# Editing a minibinder against a Flaviflexus acyltransferase

Target, an acyltransferase from Flaviflexus: MVSKALKKSIAKGLTALTPWTPHIESWPAKSIVLGAPHTSNMDAVLMVIIMWLEGRSFNFLVKDEVMKYPVLKSLVRWLGGIPVNRRQSTGITSGIAQAVAENETFTLCITPKGTRSKQEYWKSGFYRMAYENNLPLTFGFVDSVTKTFGTGPTYYPTWDIDADMEAIRDFYRDKRGFKPEQTSLPRLRAETDPEAAAYLLRPADDHPMT

Starting binder: QIEKITVTKEELKELLKEAEKNGNLPLAAVFLMALPLGEENGIKEYELIFYDKDGKVKAVARRRSQ

Structure prediction before any mutation:
């Protein structure tokens, strides 16, 4: 078992491999931490660094395919990875709700872009998870212009999708990733598609985990 | 109490394989994270710092050879 003090020392050492400076605002005991802009695999490593610098336990979602490889599976699980199957998201939702209810702290790191290349729309899963679990959104960032990475403010959604997404855009508008040309502003399909908006904000499942 | 060893990228990759084989997940994770960070930032040599308490190996410190 690796102590919080050791993890913090490791994170400081890893940060020293980069010219980048951490700027980290504290966040609530229970929160989703967004990772954006997501233009490089380094963004995932920086997120681990942030969590270890702050001594926070955390989880993140990883594609099920990782579990085919025994060593990688063990490393990913040790780091806090939760495997997801795109067809069986219900089990993940129930597991998150249980973790939020049963623990004093819960931090879930999500990269809503989903890929490192330029994308027109963010995936909306982070918003749905925040809605179902009444979780705030902490703005995790990488910014190549200022050579900083870390967390900004924690935003408490209003569940007005347009207003919430504008607040998110206001924070990320001046952030650039490791590959600035692949940076795009946060957008959800639900901002322009009423059926997507209705589905995103549909009532929570009536089948509780307790 | 602190030991420092300088290794090349290739030597670090070999150390990663050894850590994986030995089931030392914390050490394997450190090397796995350090290699892409170093690559992105032009690091050619890595300075490993060991905290030899209870046999634990920890922390990667990079060093650019000058």
């Amino acid at each position: 078992m690796v102590s919080k003090a050791l993890k913090k020392s490791i994170a400081k050492g890893l940060t020293a491999l980069t010219p980048w400076t951490p700027h980290i605002e504290s966040w609530p005991a229970k929160s989703i931490v967004l990772g954006a802009p997501h233009t490089s695999n380094m963004d995932a490593v920086l997120m681990v660094i942030i969590m270890w610098l702050e001594g926070r336990s955390f989880n993140f979602l990883v594609k099920d395919e990782v579990m085919k490889y025994p060593v990688l599976k063990s490393l990913v699980r040790w780091l806090g990875g939760i495997p997801v199957n795109r067809r069986q998201s219900t089990g993940i939702t129930s597991g998150i709700a249980q973790a939020v209810a049963e623990n004093e702290t819960f931090t879930l790191c999500i990269t809503p872009k989903g890929t490192r290349s330029k994308q027109e729309y963010w995936k909306s899963g982070f918003y749905r998870m925040a809605y179902e679990n009444n979780l705030p959104l902490t703005f995790g960032f990488v910014d190549s212009v200022t050579k900083t990475f870390g967390t900004g403010p924690t935003y408490y959604p209003t569940w007005d999708i347009d207003a919430d997404m504008e607040a998110i855009r206001d924070f990320y508008r001046d952030k650039r990733g490791f590959k600035p040309e692949q940076t795009s502003l946060p957008r959800l399909r639900a901002e322009t598609d009423p059926e997507a908006a209705a589905y995103l904000l549909r009532p929570a499942d009536d089948h509780p985990m307790t | 109490q602190i030991e420092k060893i300088t290794v090349t990228k290739e030597e670090l990759k070999e150390l990663l394989k050894e850590a994986e084989k030995n089931g030392n997940l914390p050490l394997a994770a450190v090397f796995l994270m350090a290699l892409p960070l170093g690559e992105e930032n032009g690091i050619k040599e890595y300075e490993l710092i060991f905290y030899d308490k209870d046999g634990k190996v920890k922390a990667v410190a990079r060093r650019r050879s000058q």

All structures and binding outcomes here are computed predictions, not measurements.

## Mutant 1

Problem: The starting binder, our first parent sequence, has no reliable pose and so no assignable contacts. What do E20W (helix 1), N41R (helix 2), V60H and R62Q (strand 3) do?

Solution: The mutant underperforms in silico and is discarded. It also docks uncertainly, so contacts offer no explanation.

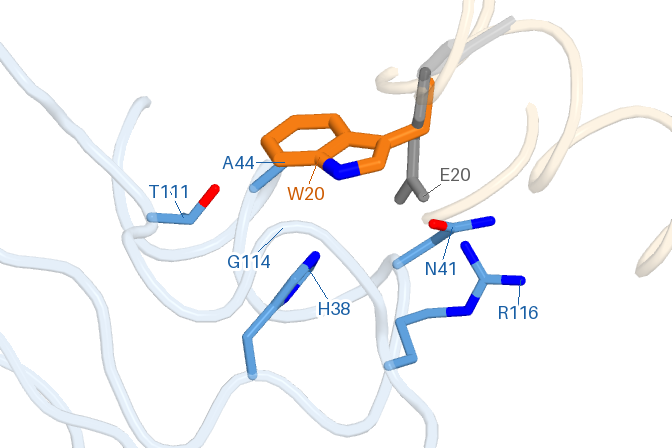
E20W overlaid near target His38, Asn41 and Arg116, with the old side chain gray, the new orange and target residues blue. Throughout, dashed lines are the polar contacts of just the one model drawn; the text counts only contacts that most of the models share.

## Mutant 2

Problem: L25N makes a helix 2 position polar, and I43M lengthens a loop side chain. Does the pair help?

Solution: No, it underperforms in silico, with the binder's placement still unresolved.

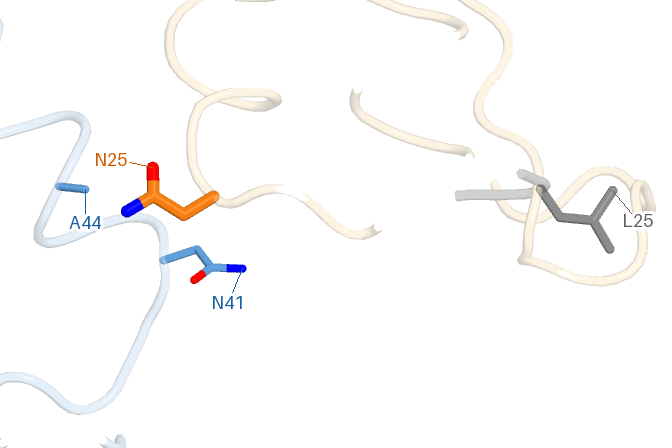
L25N overlaid near target Asn41 and Ala44.

## Mutant 3

Problem: What follows when E20P puts proline in helix 1 and N41D puts an acid in helix 2?

Solution: The prediction deteriorates. Proline may disrupt the helix, but there is no dependable pose to check.

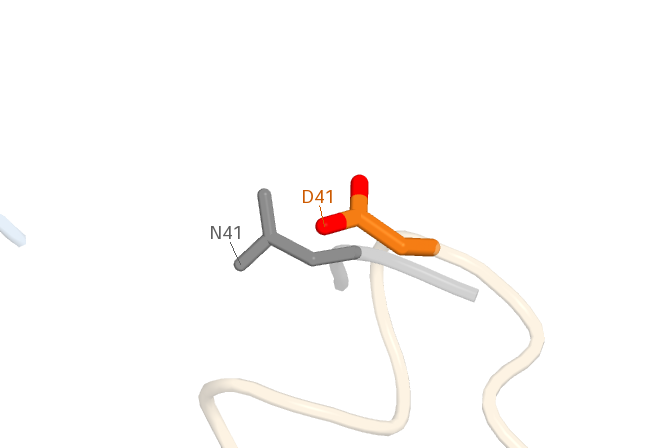
N41D overlaid, with no target residue close enough to draw.

## Mutant 4

Problem: K56T replaces a strand 3 lysine with threonine, which generally suits strands. Is that useful here?

Solution: This mutant underperforms in silico, for unclear reasons: its docking stays uncertain.

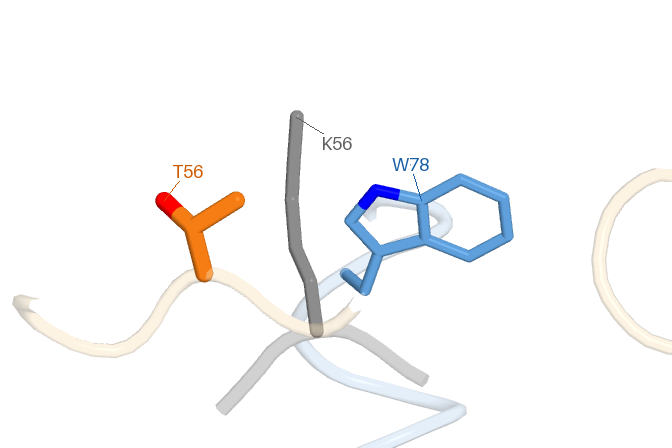
K56T overlaid near target Trp78.

## Mutant 5

Problem: How does the binder fare with P36Y (helix 2), I43V (loop), K56I and V60L (strand 3)?

Solution: It underperforms in silico. The added hydrophobic surface yields no settled pose.

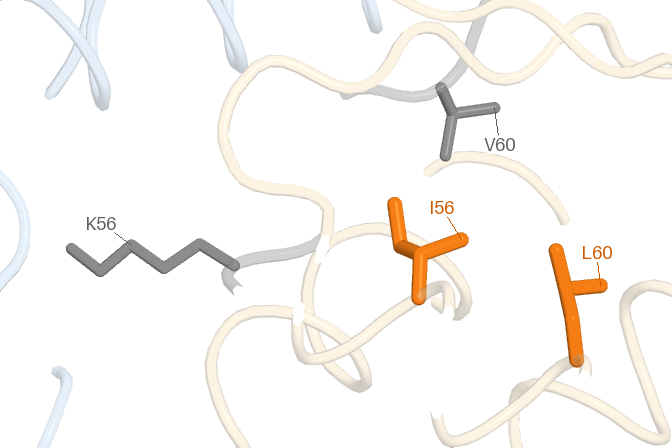
K56I and V60L overlaid, with no target residue within drawing range.

## Mutant 6

Problem: L37Y trades a helix 2 leucine for an aromatic ring. What happens?

Solution: The prediction deteriorates, without trustworthy contacts to say why. The parent sequence is still the starting binder.

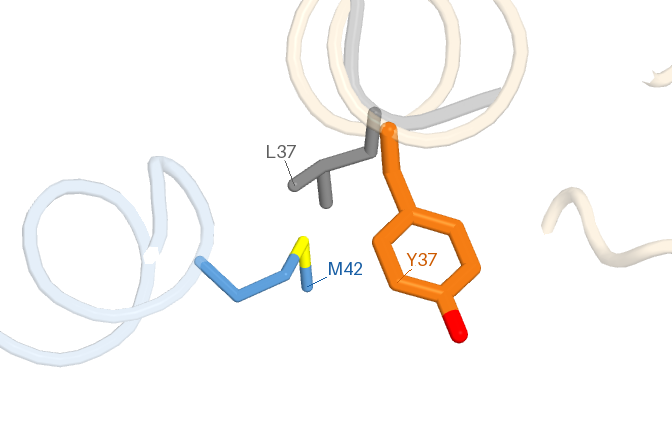
L37Y overlaid near target Met42.

## Mutant 7

Problem: N41F trades a helix 2 asparagine for an aromatic ring. What happens?

Solution: The mutant outperforms in silico and becomes the parent sequence. A defined pose appears, with binder Phe41 against target Thr18, Pro19, Trp20, Met42 and Phe178. This largely nonpolar patch probably anchors a ring better than a polar amide.

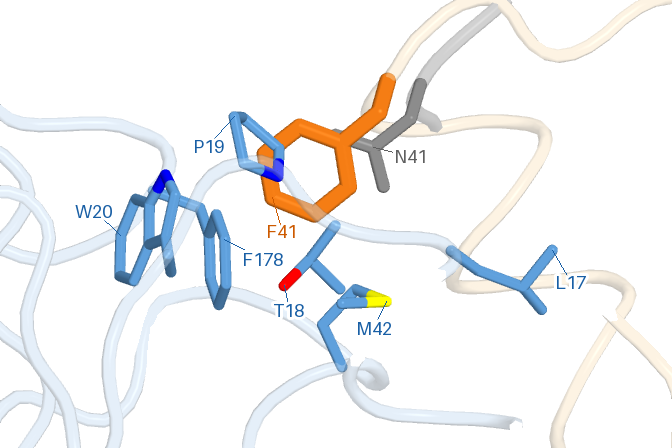
N41F with target Thr18, Pro19, Trp20, Met42 and Phe178.

## Mutant 8

Problem: In helix 2, binder Ala29 touches target Trp78, and binder Val30 touches target Ile10. How do A29D and V30I fare?

Solution: The modelled interface deteriorates sharply, and the pose becomes unreliable. Burying aspartate's charge beside tryptophan could be costly, though the larger isoleucine may contribute.

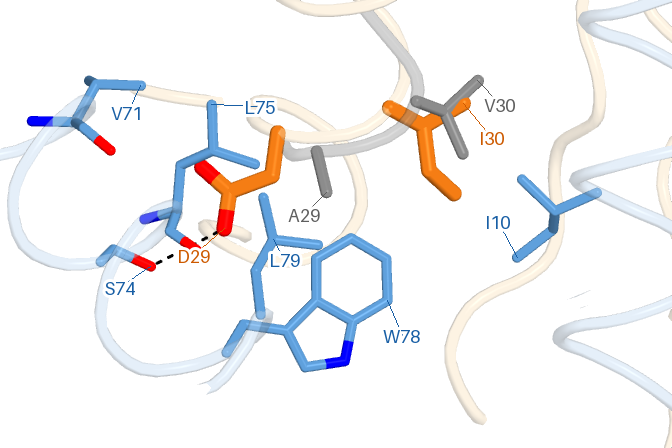
A29D and V30I with target Ile10, Leu75 and Trp78.

## Mutant 9

Problem: What if A29F alone enlarges the binder alanine facing target Trp78?

Solution: It underperforms in silico and no longer docks convincingly. Phenylalanine is nonpolar, so the likely trouble is size: this spot seems to need a small residue.

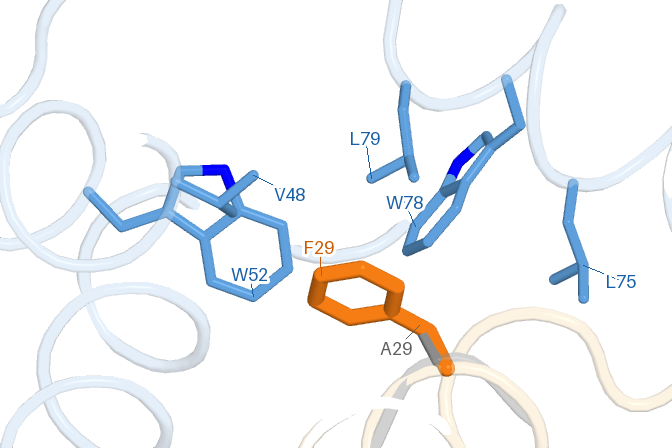
A29F with target Trp52, Leu75, Trp78 and Leu79.

## Mutant 10

Problem: Binder Glu20 meets target Val71, while binder Leu37 sits among target Leu14, Leu17, Thr18, Met42 and Val45. On strand 3, binder Ala59 grazes target Ile10, and binder Arg63 contacts target Leu17. What comes of E20Y, L37Y, A59F and R63G?

Solution: The mutant underperforms by a wide margin in silico and has no credible pose. Tyrosine may crowd the site of binder Leu37, and glycine may loosen the strand, but their effects cannot be separated.

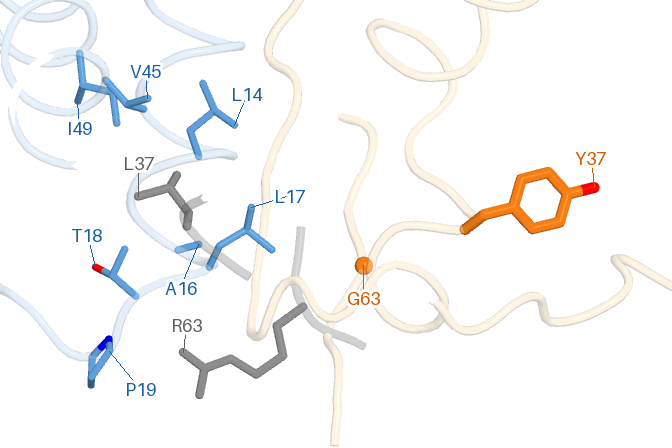
L37Y and R63G overlaid on the parent's pose, near target Leu14, Leu17 and Val45.

## Mutant 11

Problem: Binder Glu40, in helix 2, rests on target Met42 and Phe178, and binder Ile43 just reaches target Leu17. Do E40Q and I43V help?

Solution: Yes, the modelled interface improves, and both carry forward. Binder Gln40 keeps the same partners and Val43 settles against target Leu17, although binder Leu25 leaves target Trp78. Removing a charge beside nonpolar residues may help, as may the loop's closer fit.

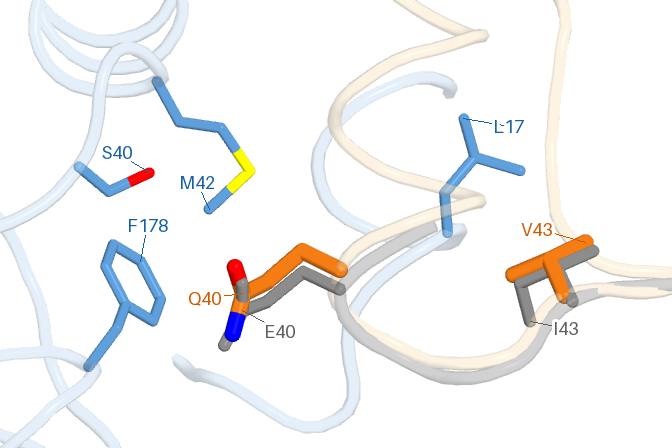
E40Q and I43V with target Leu17, Met42 and Phe178.

## Mutant 12

Problem: Binder Pro26, in helix 2, touches target Val2 and Trp78, and binder Phe41 covers the patch around target Trp20. Binder Glu20 and Ala59 still border target Val71 and Ile10, respectively. What do E20R, P26Y, F41V and A59L do?

Solution: The modelled interface deteriorates greatly, leaving the placement uncertain. Losing the aromatic anchor is a plausible cause, though any of the four could contribute.

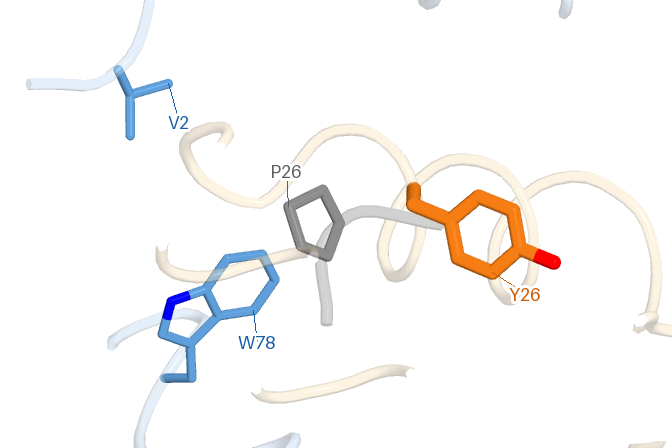
P26Y with target Val2 and Trp78.

## Mutant 13

Problem: Binder Arg62 lies against target Gly13. Does R62K, which preserves the charge, matter?

Solution: The prediction is essentially unchanged, and the parent sequence stays. Binder Lys62 finds no consistent partner, binder Lys58 leaves target Leu6, and binder Arg63 loses its hydrogen bond to target Leu17's backbone. These contacts apparently matter little here.

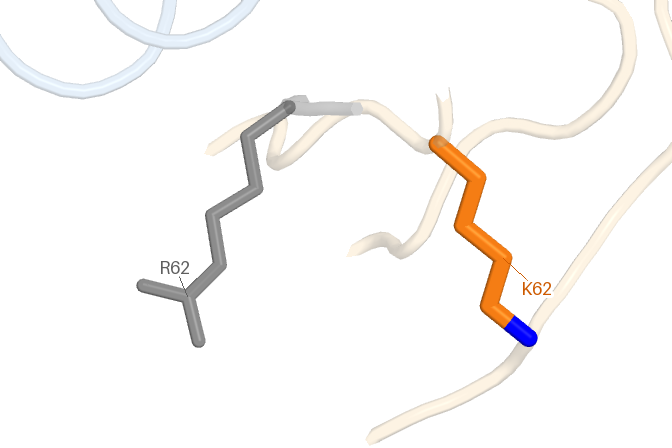
R62K overlaid, with no target residue near enough to show.

## Mutant 14

Problem: Binder Pro36, in helix 2, touches target Met42, while binder Lys53, in strand 2, has no stable target partner. What results from P36M and K53E?

Solution: The modelled interface improves greatly, and both edits join the parent sequence. Binder Met36 spans target Asn41, Met42 and Val45. Binder Glu53 contacts target Ser3 and Leu6, hydrogen-bonding to the serine's backbone and side chain. Binder Tyr51 and Lys58 also gain target Leu6 and Val2, respectively. Replacing proline may regularize the helix while glutamate secures the target's N-terminus, but neither edit is tested alone.

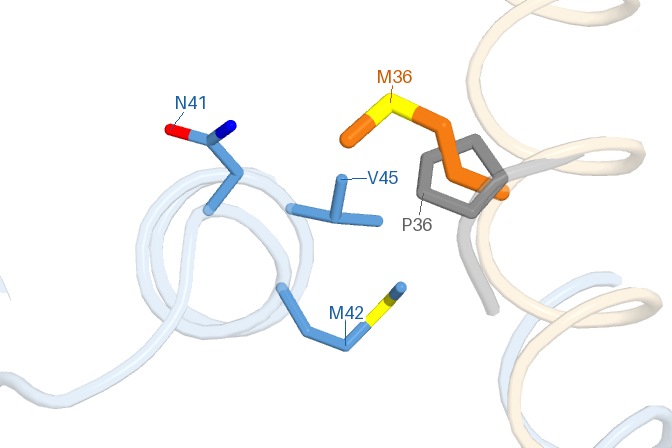
P36M with target Asn41, Met42 and Val45.

## Mutant 15

Problem: Binder Phe41 contacts target Thr18, Pro19, Trp20 and Phe178. Binder Ala61, in strand 3, shares a backbone hydrogen bond with target Leu14. How do F41Y and A61L fare?

Solution: They underperform badly in silico, and docking becomes doubtful. The added hydroxyl may be buried without a partner, or leucine may push the strand away.

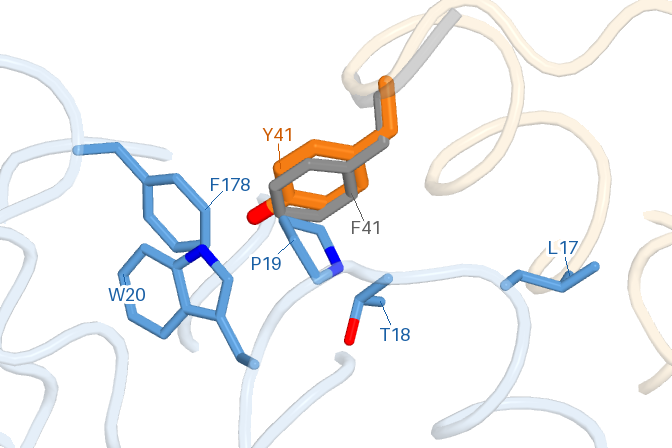
F41Y with target Thr18, Pro19, Trp20 and Phe178.

## Mutant 16

Problem: Binder Leu25 now touches target Ser74, Leu75 and Trp78. On the binder's strand 3, Lys56 has no regular partner, Lys58 meets target Val2 and Leu6, and Arg62 meets target Gly13. What about L25P, K56Q, K58V and R62K?

Solution: The mutant outperforms in silico and becomes the parent sequence. Binder Val58 adds target Ile10 to that position's partners, binder Gln56 brushes target Met1 and Val2, and binder Lys62 retains target Gly13. Binder Pro25 keeps only target Ser74. Binder Ala61 loses its backbone hydrogen bond, and Glu53 stops packing against target Ser3 while still hydrogen-bonding to it. Valine plausibly suits its hydrophobic neighbours better than lysine, but the gain belongs to the set.

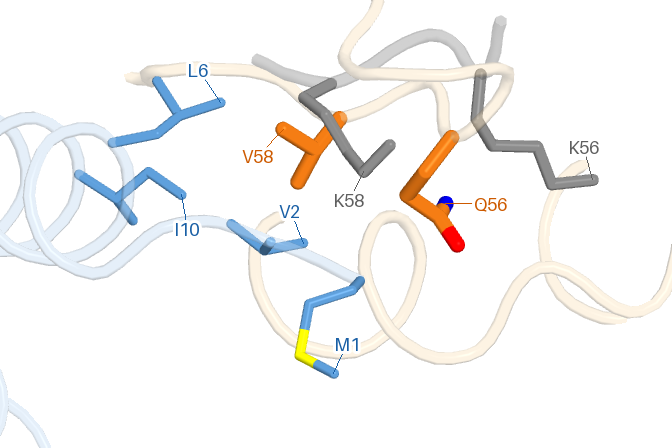
K58V and K56Q with target Met1, Val2, Leu6 and Ile10.

## Mutant 17

Problem: Binder Val30, Tyr46 (strand 2) and Lys62 contact target Ile10, Leu17 and Gly13, respectively. Binder Ala61 skims target Gly13, Leu14 and Leu17. What follows V30R, Y46R, A61F and K62R?

Solution: The modelled interface deteriorates steeply, with no reliable pose. Arginines facing hydrophobic residues are likely liabilities, and phenylalanine may not fit.

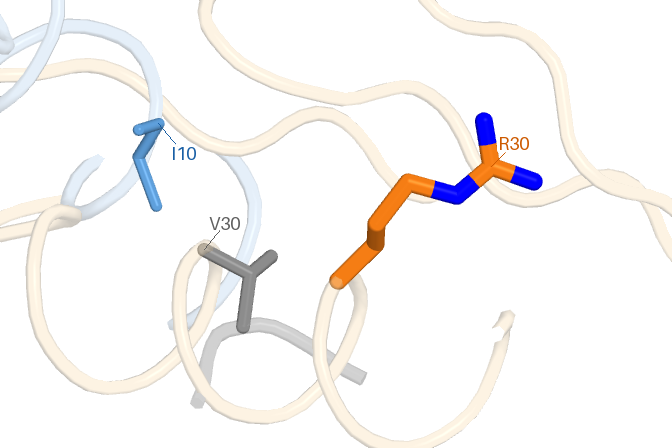
V30R overlaid on the parent's pose, near target Ile10.

## What this target wants

The best design is mutant 16, which far outperforms the starting binder in silico and has a confidently predicted interface. It carries L25P, P36M, E40Q, N41F, I43V, K53E, K56Q, K58V and R62K.

Final sequence: QIEKITVTKEELKELLKEAEKNGNPPLAAVFLMALMLGEQFGVKEYELIFYDEDGQVVAVAKRRSQ

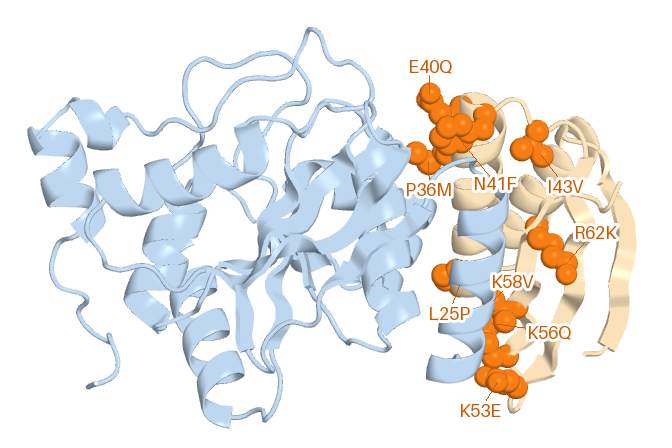
The final complex, with the target pale blue, the binder pale orange and side chains differing from the start as orange spheres.

The predictions favor a mostly nonpolar face on binder helix 2. Phe41, the only gain traced to a single edit, supplies a ring for the patch around target Trp20 and Phe178, with neutral Gln40 beside it on the binder. Binder Met33, Met36 and Leu37 gather around target Val45, while the binder's small Ala29 and Val30 fit target Trp78 and Ile10.

Beyond that helix, they favor hydrophobic packing from binder Val43 and Tyr46 onto target Leu17, and from binder Tyr51, Val58 and Val60 around target Leu6 and Ile10. Hydrogen bonds come from an acceptor, binder Glu53, at target Ser3 and a donor, binder Arg63, at target Leu17's backbone.

The predictions disfavor phenylalanine's bulk at binder position 29 and tyrosine at 37. Less certainly, since those edits come in groups, they disfavor charge at 29, 30 or 46, large residues at 61, and replacing Phe41.